This site asks a binder to satisfy the backbone hydrogen bonds of an exposed β-strand, cover the hydrophobic side chains along it, and accommodate the lysines and arginines around them. The target is a Streptomyces 2',3'-cyclic-nucleotide 2'-phosphodiesterase/3'-nucleotidase, possibly just one domain of it.

Target sequence: MEKTRTQFYVVKRGDNLTKIARMHHVTLDQILEWNPQIEDPDVIHPGQRIRVAPPRGEGGEDGEYETTPFQGQTSSKRQ

Starting minibinder, 92 residues: GPYPSEDYGDVDLEEVYRQIERLYRRARREGRASVRIRAGNWEIYMELDQNEDDPDEFGAFVEVEKYNGTQREVDSLAFALFDLIDEVIANN

Predicted structure:
Amino acid sequence: MEKTRTQFYVVKRGDNLTKIARMHHVTLDQILEWNPQIEDPDVIHPGQRIRVAPPRGEGGEDGEYETTPFQGQTSSKRQ
Amino acid sequence: GPYPSEDYGDVDLEEVYRQIERLYRRARREGRASVRIRAGNWEIYMELDQNEDDPDEFGAFVEVEKYNGTQREVDSLAFALFDLIDEVIANN
Repeated sequence: MEKTRTQFYVVKRGDNLTKIARMHHVTLDQILEWNPQIEDPDVIHPGQRIRVAPPRGEGGEDGEYETTPFQGQTSSKRQ
Repeated sequence: GPYPSEDYGDVDLEEVYRQIERLYRRARREGRASVRIRAGNWEIYMELDQNEDDPDEFGAFVEVEKYNGTQREVDSLAFALFDLIDEVIANN
């Protein structure tokens, strides 16, 4: 069983690539490797879509999937 | 309807749009919210994160997975989801 995955983050005002890399537990060099369209690492814009994980097959360099900020459970106490 | 007409199989984009509306309301109320949706061979995770300095601006994180999918398929749906997220934010 094989799943192909993509993970993207949309830039908001006040973000920079160093902060985004830190949020997703990856390095700036990895972000740049996955986003060749970024010519200048100091220039990103709100609304820009940044790949924050390796494409399929480049795999597992950091090895830790400890935290997406949330595991995707909605807090549906009322259910 | 007004939704993207791309065919993503078992993913019902009209229902996903409604889930994004609910996600947005929760994120605006709580500062951050997420949802996970499973449809056929697809799994979708979306998270919205309200900007502390601008309550109408949100960061967004999208993860898409597909059993036996291609990179183009998962990227395509991820971009469609961002377009829907942008539309929800712009209209509310």

Every structure here, and every gain, loss or tie, is computed rather than measured.

The binder's third strand pairs with the target strand running through Thr4, Thr6, Phe8 and Val10. Its second helix lies across those side chains and reaches the target's Arg49 and Arg51, while the loop before the third strand meets the target's Lys12 and Arg13. Each round makes one mutation in the working design, the best sequence so far.

## Round 1: E57S

The binder bearing E57S is predicted to underperform the starting design. Its loop residue Glu57 rests against the target's Lys12 and Arg13, forming a salt bridge with Arg13 and a hydrogen bond to its backbone. Serine keeps no steady contact, probably because it lacks both reach and charge.

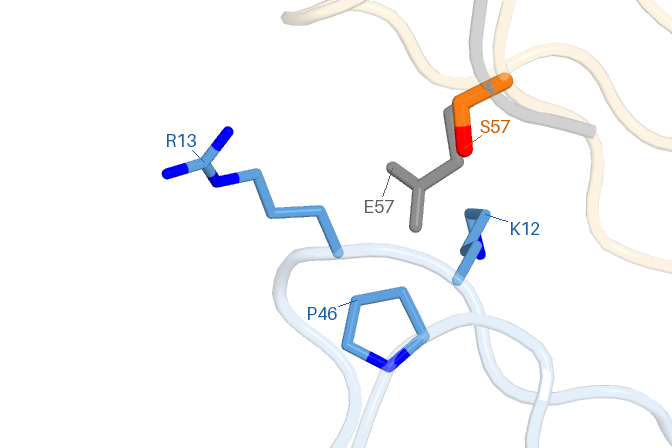
E57S, with the old side chain gray, the new one orange, and target Lys12, Arg13 and Pro46 blue. Only one of the repeated predictions is pictured each time, with dashes for its possible hydrogen bonds; the text follows the consensus of the predictions, so the two can differ.

## Round 2: E57W

From what the model says, E57W likely diminishes binding. Tryptophan reaches target Arg13 but reproduces neither polar interaction, and binder Gln71 loses its hydrogen bond to the backbone of target Arg56. Bulk seems no substitute for a carboxylate, so Glu57 stays.

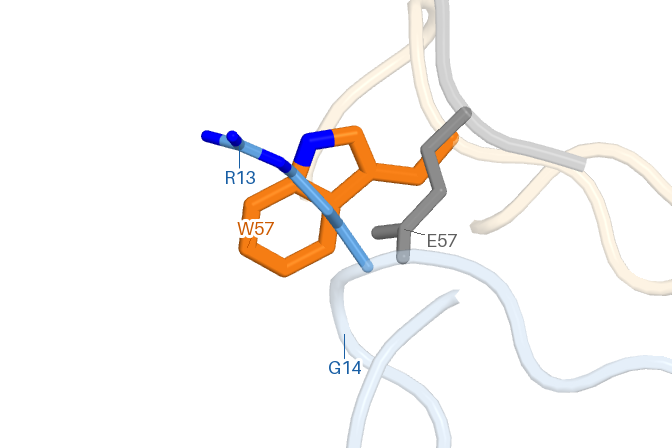
E57W near target Arg13 and Gly14, with the old binder laid onto the new pose.

## Round 3: A78G

In the calculation, A78G appears to compromise binding severely. Ala78, in the binder's second helix, sets its methyl against target Phe8; with glycine, the binder cannot be placed reliably. Removing the methyl plausibly both opens a gap and loosens the helix.

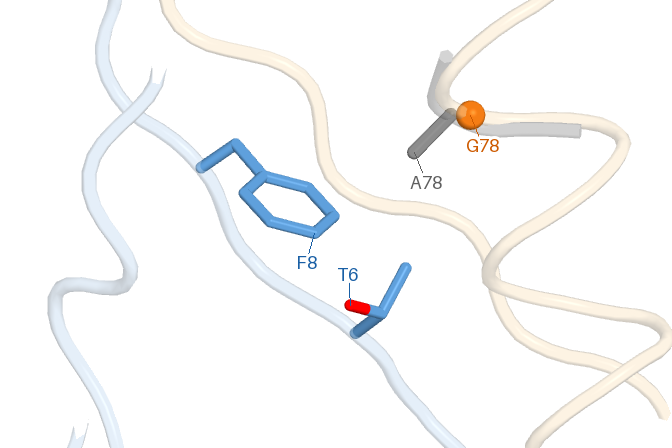
A78G beside target Thr6 and Phe8.

## Round 4: A60V

A60V registers as no real predicted change from the working design. Either residue on this binder strand pairs with the backbone of target Val10 and nestles against it, though binder Asp75 now loses touch with target Phe8. The extra methyls find no new partner, and alanine is retained.

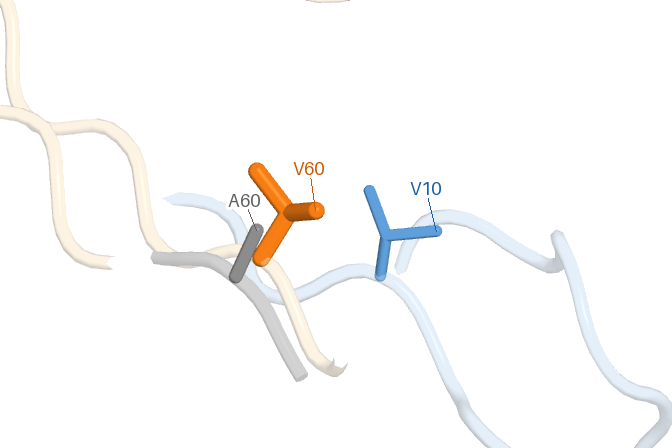
A60V beside target Val10.

## Round 5: F82Y

In terms of predicted binding, F82Y makes the binder far inferior to the working design. From the helix, Phe82 contacts the target's Phe8, Val10 and Arg49. Tyrosine yields no trustworthy binding arrangement, so I can only infer that its hydroxyl is too bulky or too polar for this patch.

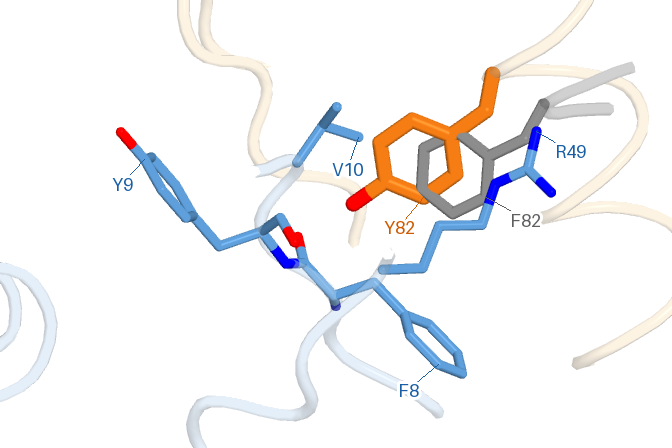
F82Y among target Phe8, Tyr9, Val10 and Arg49.

## Round 6: D83W

The binder bearing D83W is expected to underperform the working design. Asp83, on the helix, forms a salt bridge with target Arg49, whereas tryptophan finds no lasting partner; binder Asp75 also slips off target Phe8. A charge pair is apparently surrendered for nothing.

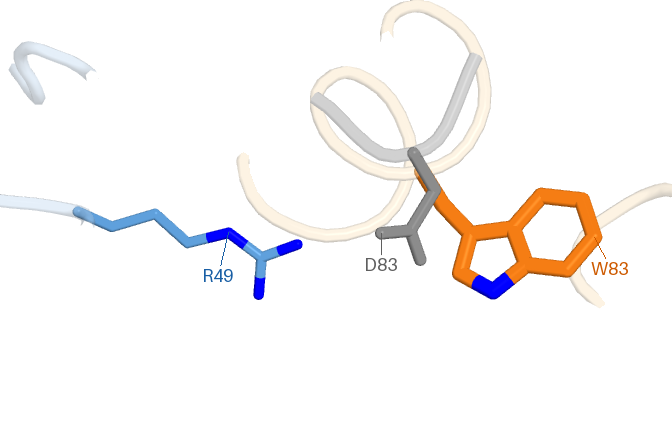
D83W beside target Arg49.

## Round 7: S34G

According to the model, S34G likely has no effect on binding. Neither residue at this position in the binder's first strand touches the target consistently. The contact between binder Ala78 and target Phe8 drops out without evident cost, and Ser34 stays.

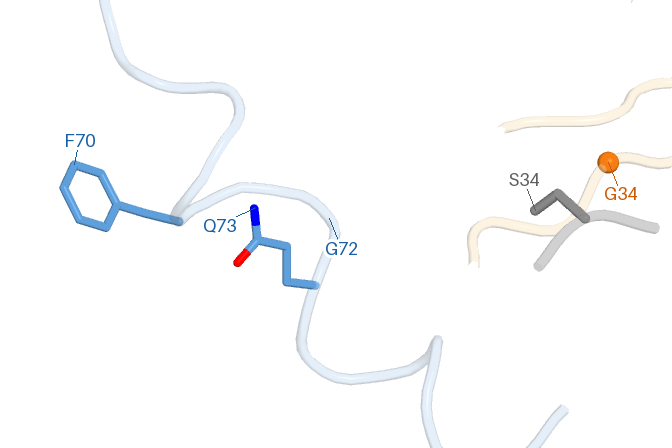
S34G with target Phe70, Gly72 and Gln73.

## Round 8: K66A

As computed, K66A appears to be neutral. This third-strand position holds target Thr4 through a main-chain hydrogen bond, which alanine makes just as lysine does. The long, charged side chain looks dispensable, but with no gain the starting sequence remains the working design.

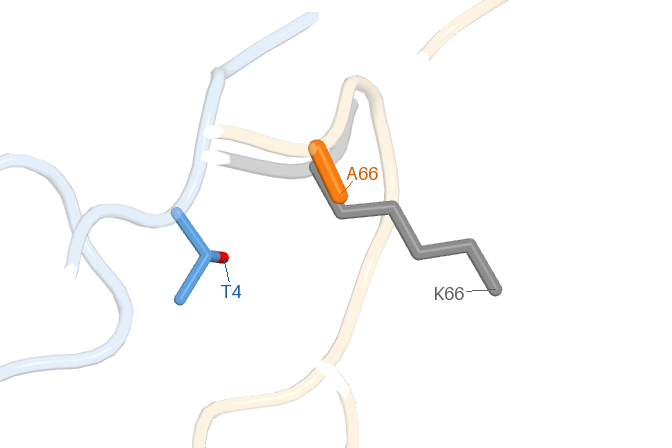
K66A beside target Thr4.

## Round 9: F58I

F58I comes out as a predicted improvement on the working design and is carried forward. Phe58, early in the binder's third strand, only grazes target Lys12, and isoleucine has no steady target contact. Binder Phe61 gains contact with target Phe8 and Tyr9, while binder Asn51 leaves target Lys12 and binder Glu57 loses its salt bridge to target Arg13.

These exchanges don't clearly explain the gain. Perhaps β-branched isoleucine steadies the pairing strand.

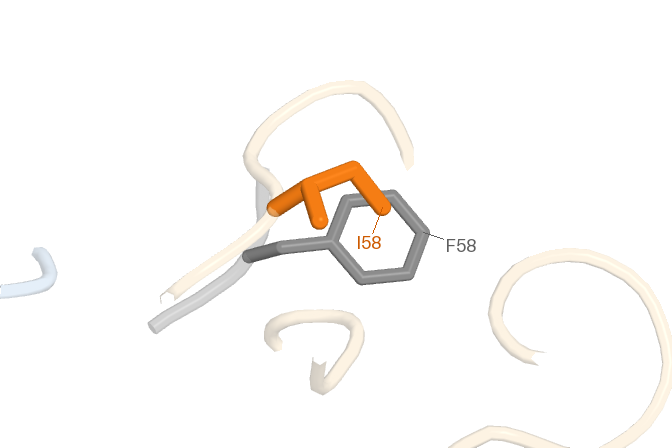
F58I, with no target residue close enough to be drawn.

## Round 10: A60W

For binding the target, A60W is modelled as inferior to the working design. Backbone pairing and contact with target Val10 survive, but the binder shifts. Its Asp49 loses the salt bridge to target Lys12, although its Asn51 regains contact there, and its Phe61 leaves target Phe8 and Tyr9. A position that tolerated valine seems unable to fit an indole without displacement.

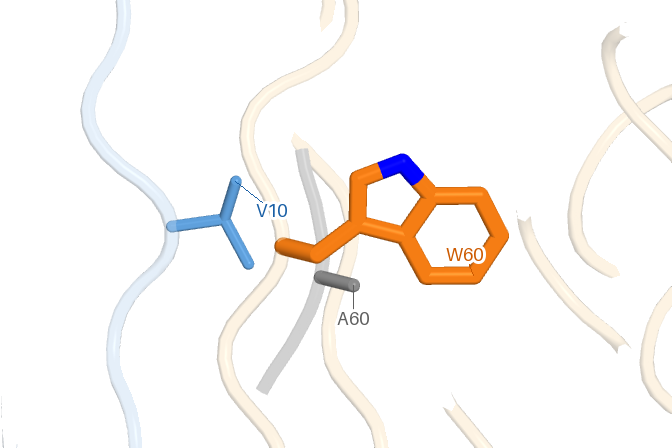
A60W beside target Val10.

## Round 11: F61S

The binder bearing F61S is predicted to perform like the working design. On the pairing strand, Phe61 lies against the target's Gln7, Phe8, Tyr9 and His24; serine instead hydrogen-bonds to the Phe8 backbone. That bond may offset the lost packing and a lost hydrogen bond between binder Glu63 and target Gln7. Phenylalanine is kept.

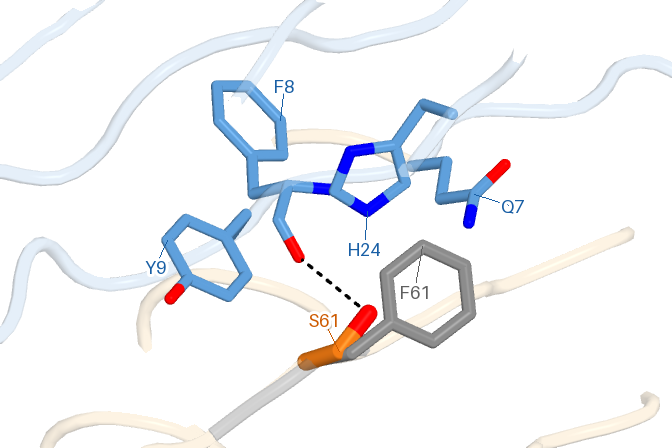
F61S near target Gln7, Phe8, Tyr9 and His24, with the old binder laid onto the new pose.

## Round 12: N51Y

From what the model says, N51Y likely diminishes binding sharply. Tyrosine keeps this loop position's hydrogen bond to the backbone of target Arg13 and adds contact with target Lys12 and Arg13. However, binder Glu57 loses its hold on both, suggesting that the ring displaces a more valuable neighbour.

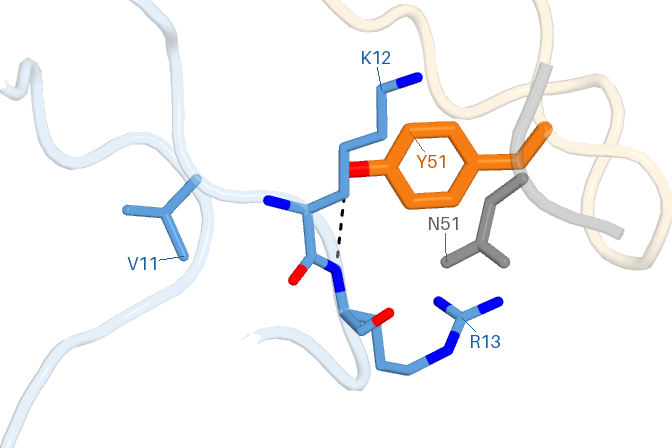
N51Y beside target Val11, Lys12 and Arg13.

## Round 13: K66L

In the calculation, K66L appears to boost binding, and it joins F58I in the working design. The main-chain bond to target Thr4 persists, while target Lys3 loses its salt bridge with binder Glu43 and its packing with binder Glu65, so the contacts offer no explanation. Since alanine was neutral, leucine's larger hydrophobic side chain is a likelier cause than charge removal alone.

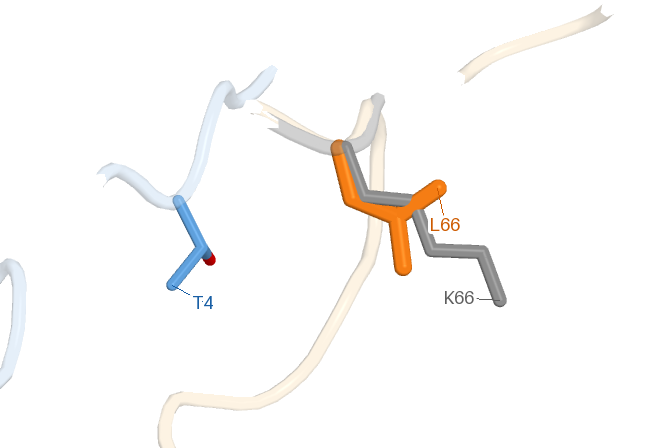
K66L beside target Thr4.

## Round 14: D75V

D75V registers as a large predicted regression from the working design. From the helix, Asp75 hydrogen-bonds to target Thr6, touches target Phe8 and forms a salt bridge with target Arg51. Valine merely leans on Thr6 and Phe8. Among other rearrangements, binder Ala78 leaves target Phe8 and binder Glu65 loses a salt bridge to target Lys3. The missing carboxylate is probably the main cost.

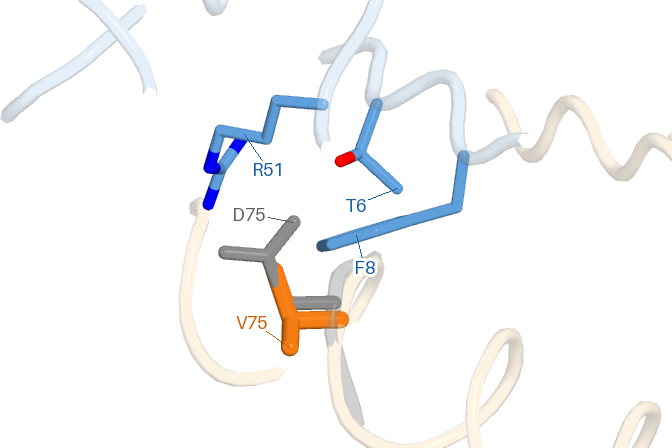
D75V among target Thr6, Phe8 and Arg51.

## Round 15: Q71F

In terms of expected binding, Q71F makes the binder inferior to the working design. Near the start of the helix, Gln71 touches target Pro55 and hydrogen-bonds to the backbone of target Arg56. Phenylalanine spreads over the target's Thr4, Pro55, Arg56 and Gly57, and binder Phe61 leaves target Tyr9. Broader contact apparently fails to repay the lost hydrogen bond.

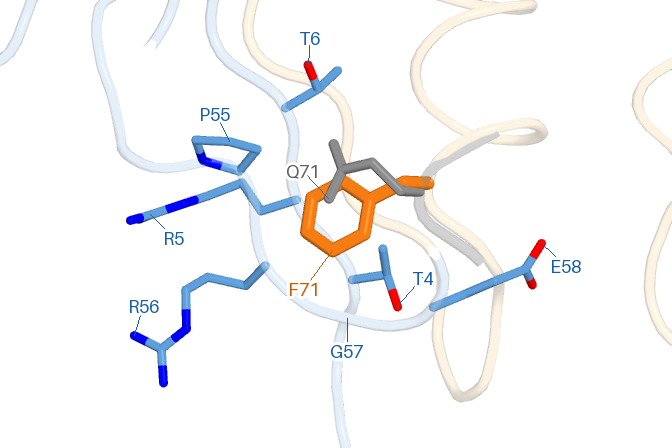
Q71F near target Thr4, Pro55, Arg56 and Gly57.

## Round 16: F82M

The binder bearing F82M is predicted to outperform the working design, and the mutation is kept. Methionine meets the same target residues as phenylalanine: Phe8, Val10 and Arg49. Binder Glu43 and Glu65 recover their salt bridge and packing, respectively, with target Lys3, while binder Phe61 leaves target Phe8 and Tyr9. A flexible nonpolar chain may fit this patch better than either rigid ring, especially the hydroxylated one.

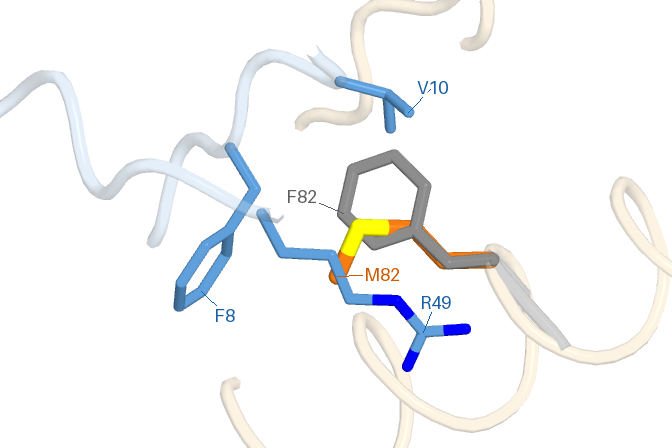
F82M among target Phe8, Val10 and Arg49, with the old binder laid onto the new pose.

## What the target wants

The best design combines F58I+K66L+F82M. It is predicted to bind far better than the start, with a confidently modelled interface.

Final sequence: GPYPSEDYGDVDLEEVYRQIERLYRRARREGRASVRIRAGNWEIYMELDQNEDDPDEIGAFVEVELYNGTQREVDSLAFALMDLIDEVIANN

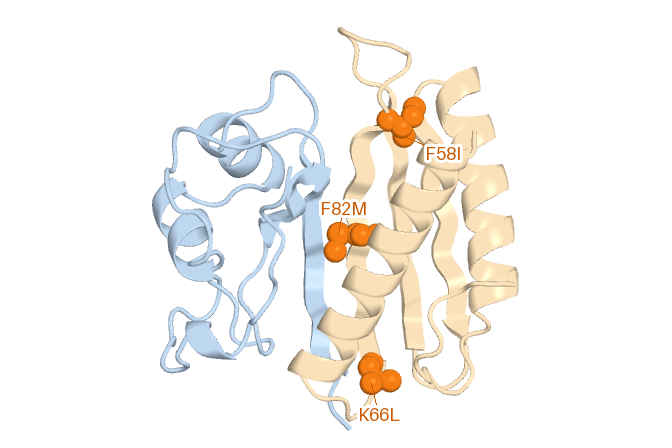
The final complex, with the target pale blue, the binder pale orange and the mutated side chains as orange spheres.

The predictions favor a binder that extends the target's sheet through the backbone of its positions 60, 62, 64 and 66. Along that strand they prefer isoleucine at 58 and leucine at 66, though neither adds a direct target contact. Position 60 does best kept small, while 61 accepts phenylalanine or serine.

On the binder's helix, they favor alanine at 78 and methionine at 82 over the target's Phe8 and Val10 patch. Around it they favor polar partners: binder Asp75 for target Thr6 and Arg51, binder Asp83 for target Arg49, and binder Gln71 for the backbone of target Arg56. In the binder's loop, Asn51 and Glu57 suit the target's Lys12 and Arg13.

The changes to avoid, on these predictions, are glycine at 78, tyrosine at 82, tryptophan at 60, serine at 57, and hydrophobic or aromatic replacements for those polar partners, even when the new side chain touches more of the target.